# Side-chain replacements in a nanobody designed against an SCP2 domain-containing protein

The target is an SCP2 domain-containing protein from Chloroflexota.

Target sequence: MAVFKDSQQFYDTVGELMQRAKTDPAIGPKIAKSGVIIQFKYTDPEAMTTVNAKAKPTQPGAFVDVVNGPTDLKPDIQMTMQADVAHQFWQGKLNLVEALAKKKIILKGNQLKVLGLLPAVEPLYKKYPELLKEKGMENLISN

Starting nanobody, numbered sequentially along the chain: DVQLQASGGGSVQAGGSLRLSCVASQNIIGTALFGWYRQVPGSQRERVALIFLDDTEYAGSVEGRFTISRDNAKNSIYLQMNNLKPEDSAVYYCRAFRIRSYWGQGTQVTVSS

A model of the two together, with the target as the first chain:
């Protein structure tokens, strides 16, 4: 059973987590040092988030720009997964190495650049369930 | 729970070499990201090298001088440090990341002029 009812709910949760991370001084500067554009493509529901650490940020207070939805930015790294896989990942329930090996996540580009960012985003594992509670979606945490 | 044991630090003169070792308490070399980090007093830990399977990455300041490697049979990750410079002096830490991070104890490297 799919966790998210539609793309808007996905953007309001996982997408919003990414928007918050872009201005977080504990996370944003480390992502900015990557120097790449990372695009996440999701299915069931369809969604897309693009993190631009390659150009100077243009959004207020941001260390990197984050675009939820379609964009003409050309990614250096593209990751494709079902939305439910992203939901498990941000709850700290998914080993990315296993997910790649089992094709739950398909990665195009330099995988060590993505894997090297995992320690930087570790604080988000706590923040994502807190975001779900803030939005009245605590029932999704049990998935 | 993963425990990491780092060793191999010591004192050497500039231009010398050291080899650091990091032994994991479980066989996780094929399922984790490993890295070596270093810290001087008053600074944050900085990443020196990463390894995942056969892929490696280095900080620019050590590229060409340091080599990270793995030995799955010994559950170990190594850092071969050649042509050491005084600015390489620091406490060195190994780190494993699967879902969350595990850190080894530090091992001191001191490079004298």
């Amino acid at each position: 059973m799919a966790v998210f009812k539609d793309s808007q709910q996905f953007y309001d949760t996982v997408g919003e987590l990414m928007q918050r991370a872009k201005t977080d001084p504990a996370i944003g500067p480390k992502i900015a040092k990557s120097g790449v554009i990372i695009q996440f493509k999701y299915t069931d529901p369809e969604a897309m988030t693009t993190v631009n650490a390659k150009a100077k940020p243009t959004q207020p207070g941001a260390f990197v720009d984050v675009v939820n939805g379609p964009t003409d930015l050309k990614p250096d790294i593209q990751m494709t997964m079902q939305a439910d896989v992203a939901h498990q990942f941000w709850q700290g329930k998914l080993n990315l190495v296993e997910a790649l090996a089992k094709k739950k996540i398909i990665l195009k580009g330099n995988q060590l650049k993505v894997l090297g960012l995992l320690p930087a985003v570790e604080p988000l594992y706590k923040k994502y369930p807190e975001l779900l509670k803030e939005k009245g979606m605590e029932n999704l945490i049990s998935n | 729970d993963v425990q990491l044991q780092a060793s191999g630090g010591g004192s050497v003169q500039a231009g010398g070499s050291l080899r650091l070792s990091c032994v994991a308490s479980q066989n996780i070399i094929g399922t984790a990201l490993f890295g070596w980090y270093r810290q001087v007093p008053g600074s944050q830990r900085e990443r020196v090298a990463l390894i995942f399977l056969d892929d490696t990455e280095y900080a620019g300041s050590v590229e060409g001088r340091f080599t990270i490697s793995r030995d799955n049979a010994k559950n170990s990750i190594y850092l071969q440090m050649n042509n050491l410079k005084p600015e390489d002096s620091a406490v060195y830490y190994c780190r494993a990341f699967r879902i969350r991070s595990y850190w080894g104890q530090g091992t001191q490297v001191t490079v004298s002029s």

Every structure and binding effect described here is a computational prediction, not a measurement.

## The binding loops and the target's helical surface

Where p.Arg95Thr is made in CDR3, the binder's predicted affinity climbs. Arg95 rests against target Pro119, whereas threonine makes no lasting contact. Elsewhere, binder Arg98 gains a backbone hydrogen bond with target Leu96, and binder Phe52 and Ile99 reach target Leu100 and Lys93, although binder Arg47 and Phe97 lose contacts. Removing the long, charged side chain may let the loops settle differently. This variant becomes the baseline.

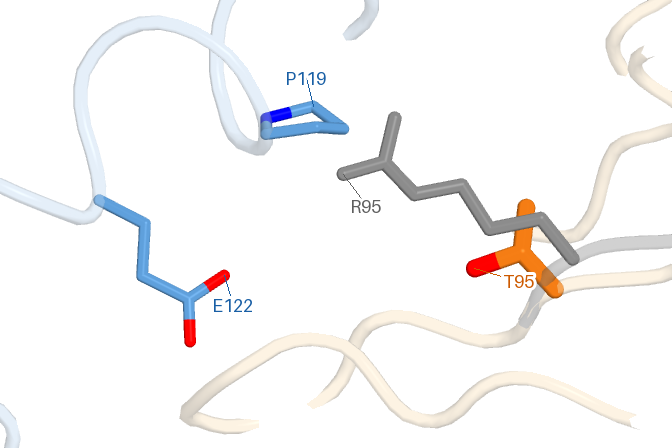
The p.Arg95Thr site near target Pro119 and Glu122, with the old side chain gray, the new one orange and target residues blue. Dashes in these pictures mark polar contacts in a single prediction; the discussion ignores those that don't recur across predictions.

Swapped into the baseline, p.Leu33Glu/p.Thr56Ile severely impairs predicted binding. Leu33 in CDR1 lies against target Leu115, while Thr56 in CDR2 only grazes target Leu112. The variant cannot be placed reliably on the target. Burying a carboxylate beside leucine is a plausible cost, but the replacements are not separated, and neither is kept.

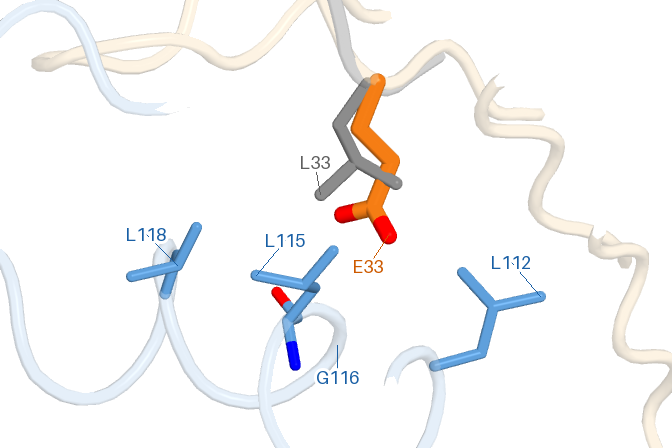
The p.Leu33Glu replacement, laid onto the earlier design's pose, beside target Leu112, Leu115 and Leu118.

The binder carrying p.Thr56Ile/p.Arg100Ala/p.Ser101Arg falls far short of the baseline in modelled binding. In the baseline's CDR3, Ser101 hydrogen-bonds to target Glu122 through both backbone and side chain, and Arg100 brushes target Glu122 and Tyr125. No dependable arrangement emerges for the variant, which is dropped. Arginine may be too long to reproduce serine's bonding despite its complementary charge, though the other replacements could also contribute.

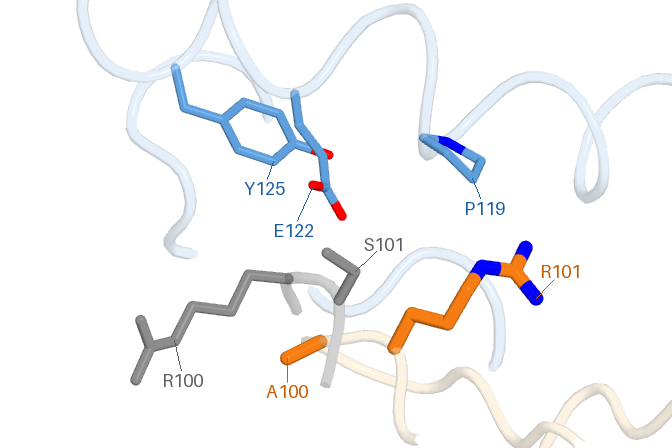
The p.Arg100Ala/p.Ser101Arg sites with target Pro119, Glu122 and Tyr125.

The computed grip of the p.Ala32Asp/p.Leu33Tyr variant loosens sharply. Of these CDR1 neighbours, Ala32 skims target Val97 and Leu33 meets target Leu115. Their new contacts are unknown because the variant's placement is uncertain. Tyrosine could crowd the target helix, or aspartate could be unwelcome near valine. The baseline stands.

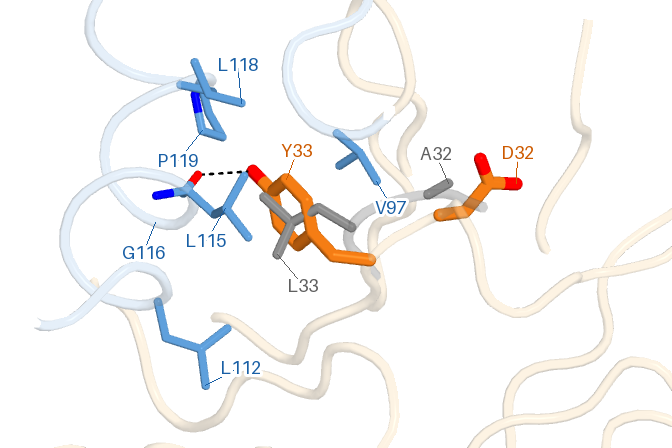
The p.Ala32Asp/p.Leu33Tyr sites with target Val97, Leu112, Leu115 and Pro119.

The p.Phe52Tyr/p.Arg98Trp pair leaves the binder's predicted hold looser. In CDR2, Tyr52 keeps phenylalanine's contacts with target Val97, Gln111 and Leu115 but loses Leu100. In CDR3, Trp98 gives up the backbone bond with target Leu96 and only grazes Asn95, while binder Ile99 loses target Lys93 and Leu94. The added bulk may displace CDR3 from this target loop. Neither replacement is retained.

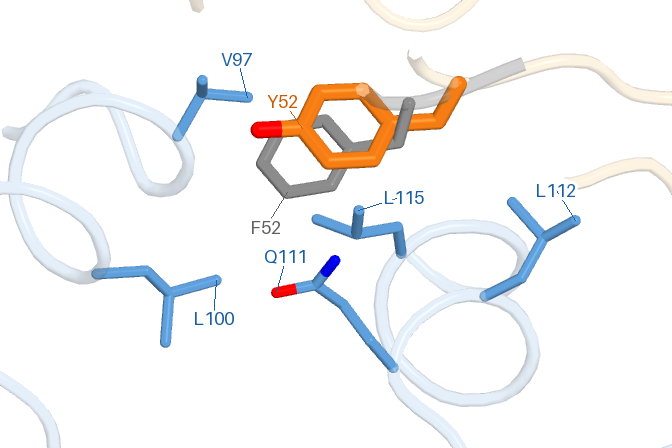
The p.Phe52Tyr site among target Val97, Leu100, Gln111 and Leu115.

## Polar contacts at target Lys113 and Glu122

Following p.Glu57Gln in CDR2, the target is expected to be bound about as well as by the baseline. Glutamine preserves the contact with target Leu112 but cannot form glutamate's salt bridge to Lys113, which suggests that this charge pair adds little overall. CDR3 also trades its contacts with target Leu96 and Lys93 for Pro119. The baseline keeps Glu57.

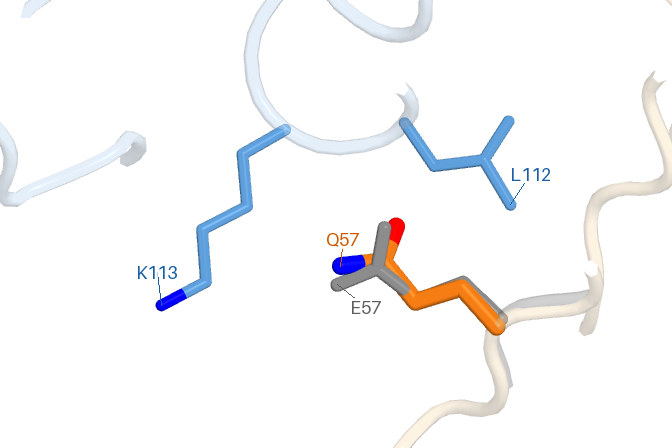
The p.Glu57Gln site beside target Leu112 and Lys113.

Where p.Ser101Thr is made, predicted affinity slips. Threonine retains serine's backbone and side-chain hydrogen bonds to target Glu122, so the local contacts do not explain the decline. The bond between binder Arg98 and target Leu96 disappears, but it also does so in the preceding variant without evident cost. Ser101 stays.

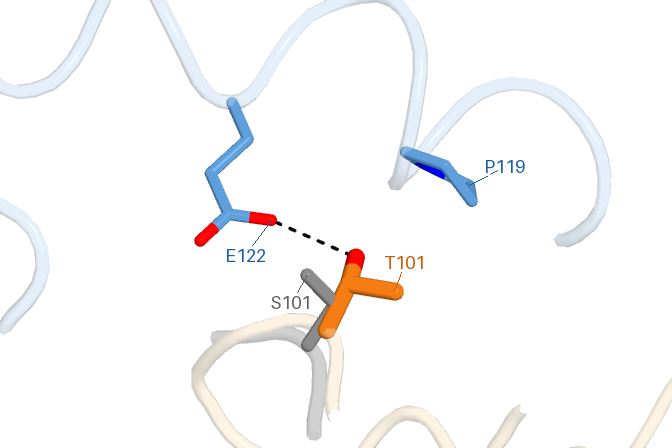
The p.Ser101Thr site beside target Pro119 and Glu122.

## CDR1 against target Leu115

Introduced into the baseline, p.Leu33Val does not appreciably alter modelled binding. Valine still reaches target Leu115, so a slightly shorter aliphatic side chain appears sufficient. Binder Arg100 gains contact with target Glu122, while contacts with target Lys93, Leu96 and Leu100 lapse. The baseline retains Leu33.

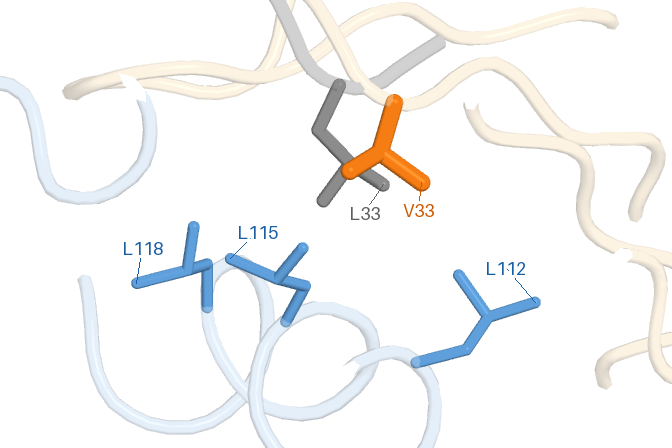
The p.Leu33Val site facing target Leu112, Leu115 and Leu118.

The binder carrying p.Leu33Arg/p.Ser101Leu greatly underperforms the baseline in predicted binding. It has no trustworthy docked position and is discarded. Arginine brings charge to the site facing target Leu115, and leucine removes the hydroxyl that bonds to target Glu122. Either mismatch, or both, could account for the loss.

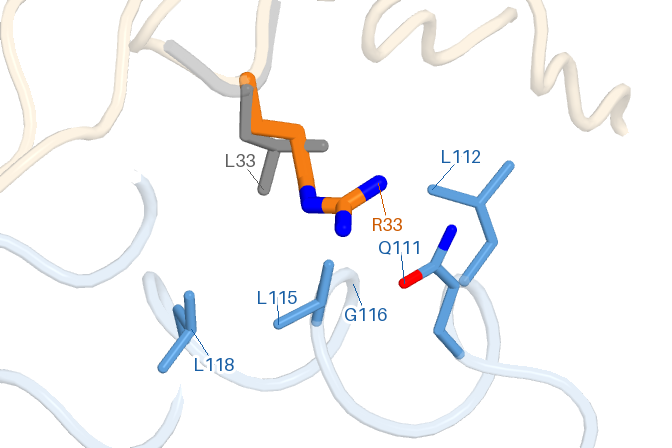
The p.Leu33Arg replacement, laid onto the earlier design's pose, near target Gln111, Leu112 and Leu115.

## The surfaces around target Val97 and Pro119

The predicted grip of the p.Ile51Leu/p.Leu53Arg variant tightens. Neither CDR2 position engages the target steadily beforehand. Afterwards Leu51 still does not, and Arg53 just reaches target Val97 and Ala101, while binder Phe52 and Arg98 lose target Leu100 and Leu96. These contacts do not readily explain the gain. Both replacements enter the baseline.

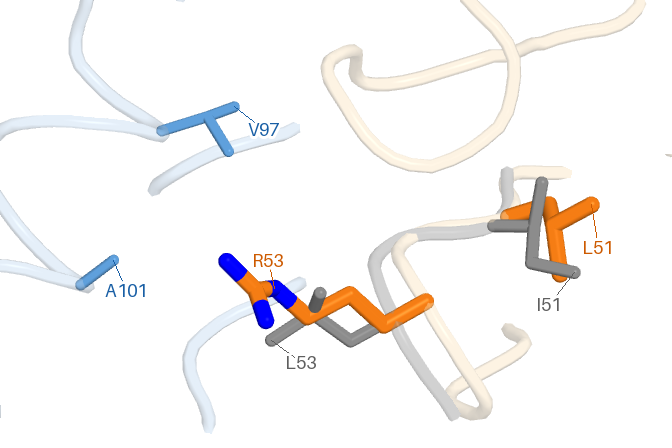
The p.Ile51Leu/p.Leu53Arg sites with target Val97 and Ala101.

The p.Leu33Ala/p.Phe97Ile pair leaves the computed hold looser than that of the new baseline. Binder Ala33 still meets target Leu115, and Ile97 in CDR3 adds target Pro119 to the existing Leu118 contact. Binder Leu50 and Ser101 also gain contacts, but binder Asp55 loses a hydrogen bond to target Gln111. Alanine may cover the hydrophobic surface less fully than leucine or valine. The pair is set aside.

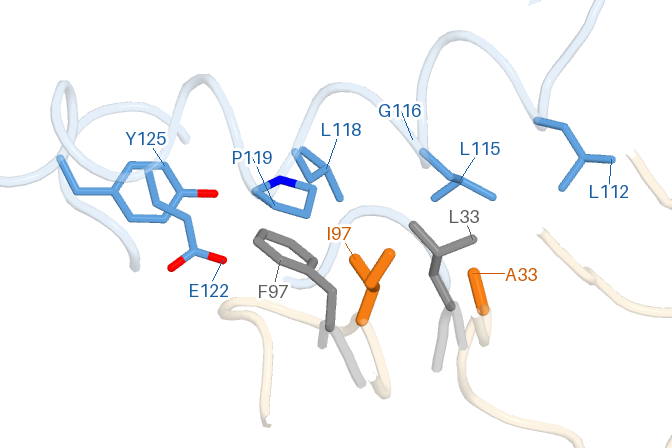
The p.Leu33Ala/p.Phe97Ile sites along target Leu115, Leu118 and Pro119.

Following p.Phe52His/p.Thr95Met/p.Phe97Ile, the target is predicted to be bound better than by the baseline. Binder His52 stays against target Val97 and Leu115 and hydrogen-bonds to Gln111, a partner that binder Asp55 loses. In CDR3, Met95 grazes target Pro119, and Ile97 again spans target Leu118 and Pro119. Binder Thr31 gains a backbone hydrogen bond to target Asn95, while binder Glu57 leaves target Leu112. All three replacements are carried forward, with their individual shares unresolved. The presence of Ile97 here makes Ala33 the likelier liability in the previous variant.

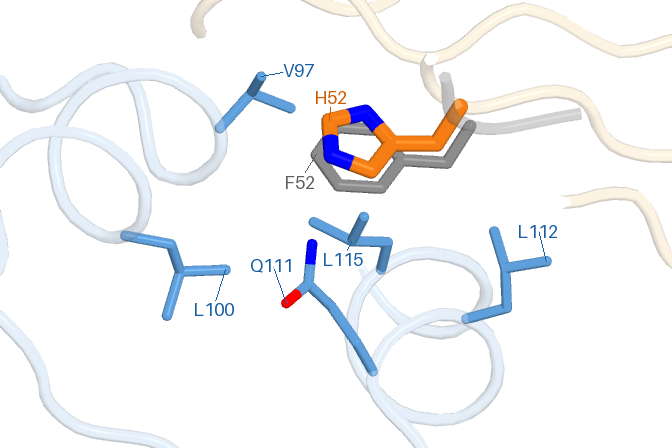
The p.Phe52His site among target Val97, Gln111 and Leu115.

Where p.Ala32Asp/p.His52Ala is made, predicted affinity climbs again. Both binder positions lose contact: Asp32 leaves target Val97, and Ala52 forfeits the bond to target Gln111, only skimming Val97, Leu112 and Leu115. However, binder Thr31 and Arg53 now settle against target Val97, and Thr31 adds a further hydrogen bond to target Asn95. A smaller residue at 52 may let these neighbours approach. The pair joins the baseline, and the tolerance of Asp32 points to Tyr33 as the earlier problem, albeit in a different background.

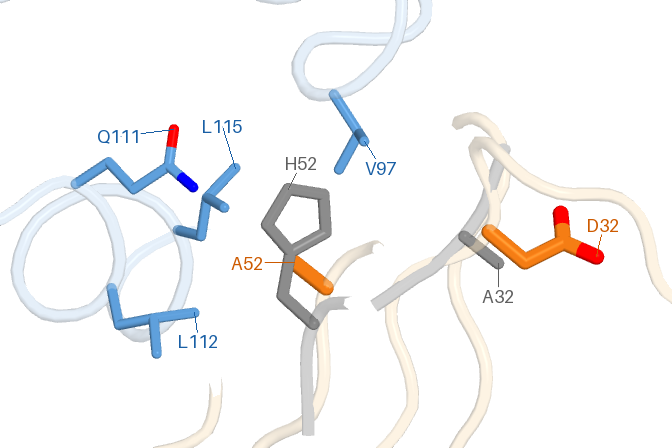
The p.Ala32Asp/p.His52Ala sites with target Val97, Gln111, Leu112 and Leu115.

Swapped into this baseline, p.Ile97Ala/p.Arg100Leu impairs modelled binding. Binder Ala97 loses isoleucine's contacts with target Leu118 and Pro119, whereas Leu100 lies against target Glu122 and Tyr125 as arginine does. Binder Ser101 picks up target Pro119, but binder Thr31 releases target Asn95 and Val97. Lost hydrophobic coverage at 97 is a plausible cause, although removing the positive charge near target Glu122 may also matter. The variant is not kept.

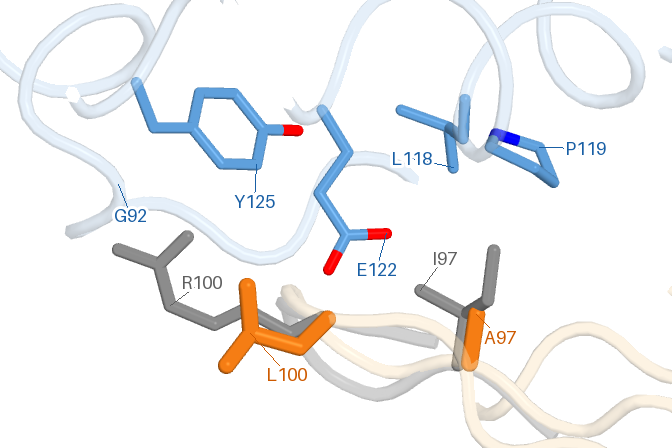
The p.Ile97Ala/p.Arg100Leu sites with target Leu118, Pro119, Glu122 and Tyr125.

The binder carrying p.Asp55Tyr/p.Ser101Ile underperforms the baseline by a wide margin in predicted binding. In CDR2, Asp55 bonds to target Gln111 and rests on Leu112 in this baseline, whereas tyrosine only brushes them. Binder Ile101 exchanges the hydrogen bonds to target Glu122 for nonpolar contact with Pro119 and Glu122. Binder Arg53 also loses target Ala101, and Arg100 loses target Glu122 and Tyr125. Larger, more hydrophobic side chains seem not to compensate for the lost polar bonds, and the baseline is unchanged.

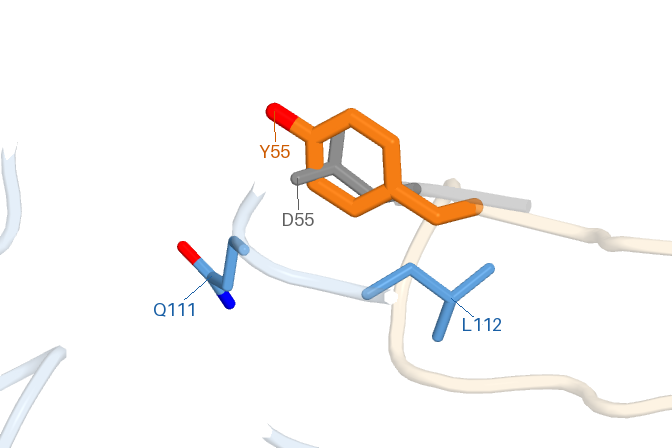
The p.Asp55Tyr site beside target Gln111 and Leu112.

## The interface as a whole

The best design carries p.Ala32Asp/p.Ile51Leu/p.Phe52Ala/p.Leu53Arg/p.Arg95Met/p.Phe97Ile and is predicted to bind far better than the starting nanobody, with a confidently modelled interface.

Final sequence: DVQLQASGGGSVQAGGSLRLSCVASQNIIGTDLFGWYRQVPGSQRERVALLARDDTEYAGSVEGRFTISRDNAKNSIYLQMNNLKPEDSAVYYCMAIRIRSYWGQGTQVTVSS

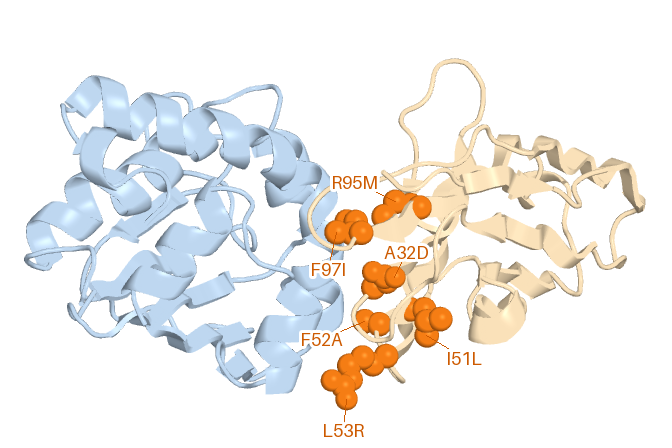
The whole final complex, with the target pale blue, the binder pale orange and side chains that differ from the start as orange spheres.

The predictions favor medium-sized aliphatic side chains against the target's hydrophobic helical surface: leucine or valine at binder position 33 for target Leu115, and isoleucine at 97 for target Leu118 and Pro119. Binder Ile99 covers the target loop from Gly92 to Leu94.

Around these, they favor small hydrogen-bonding residues, with binder Ser101 paired to target Glu122, Asp55 to target Gln111 and Thr31 to target Asn95. Longer side chains complete the interface: binder Arg53 lies along target Val97 and Ala101, and Arg100 along target Glu122 and Tyr125. Binder Glu57 meets target Asn110 and Leu112, though its charge appears dispensable where tested. Position 52 needs no aromatic ring, and position 95 fares better with threonine than arginine, with methionine also accommodated.

The predictions disfavor replacing binder Ser101, even with threonine. On the less direct evidence of combined replacements, they also disfavor charged, aromatic or very small side chains at 33, alanine at 97, tyrosine at 55, and tyrosine at 52 together with tryptophan at 98.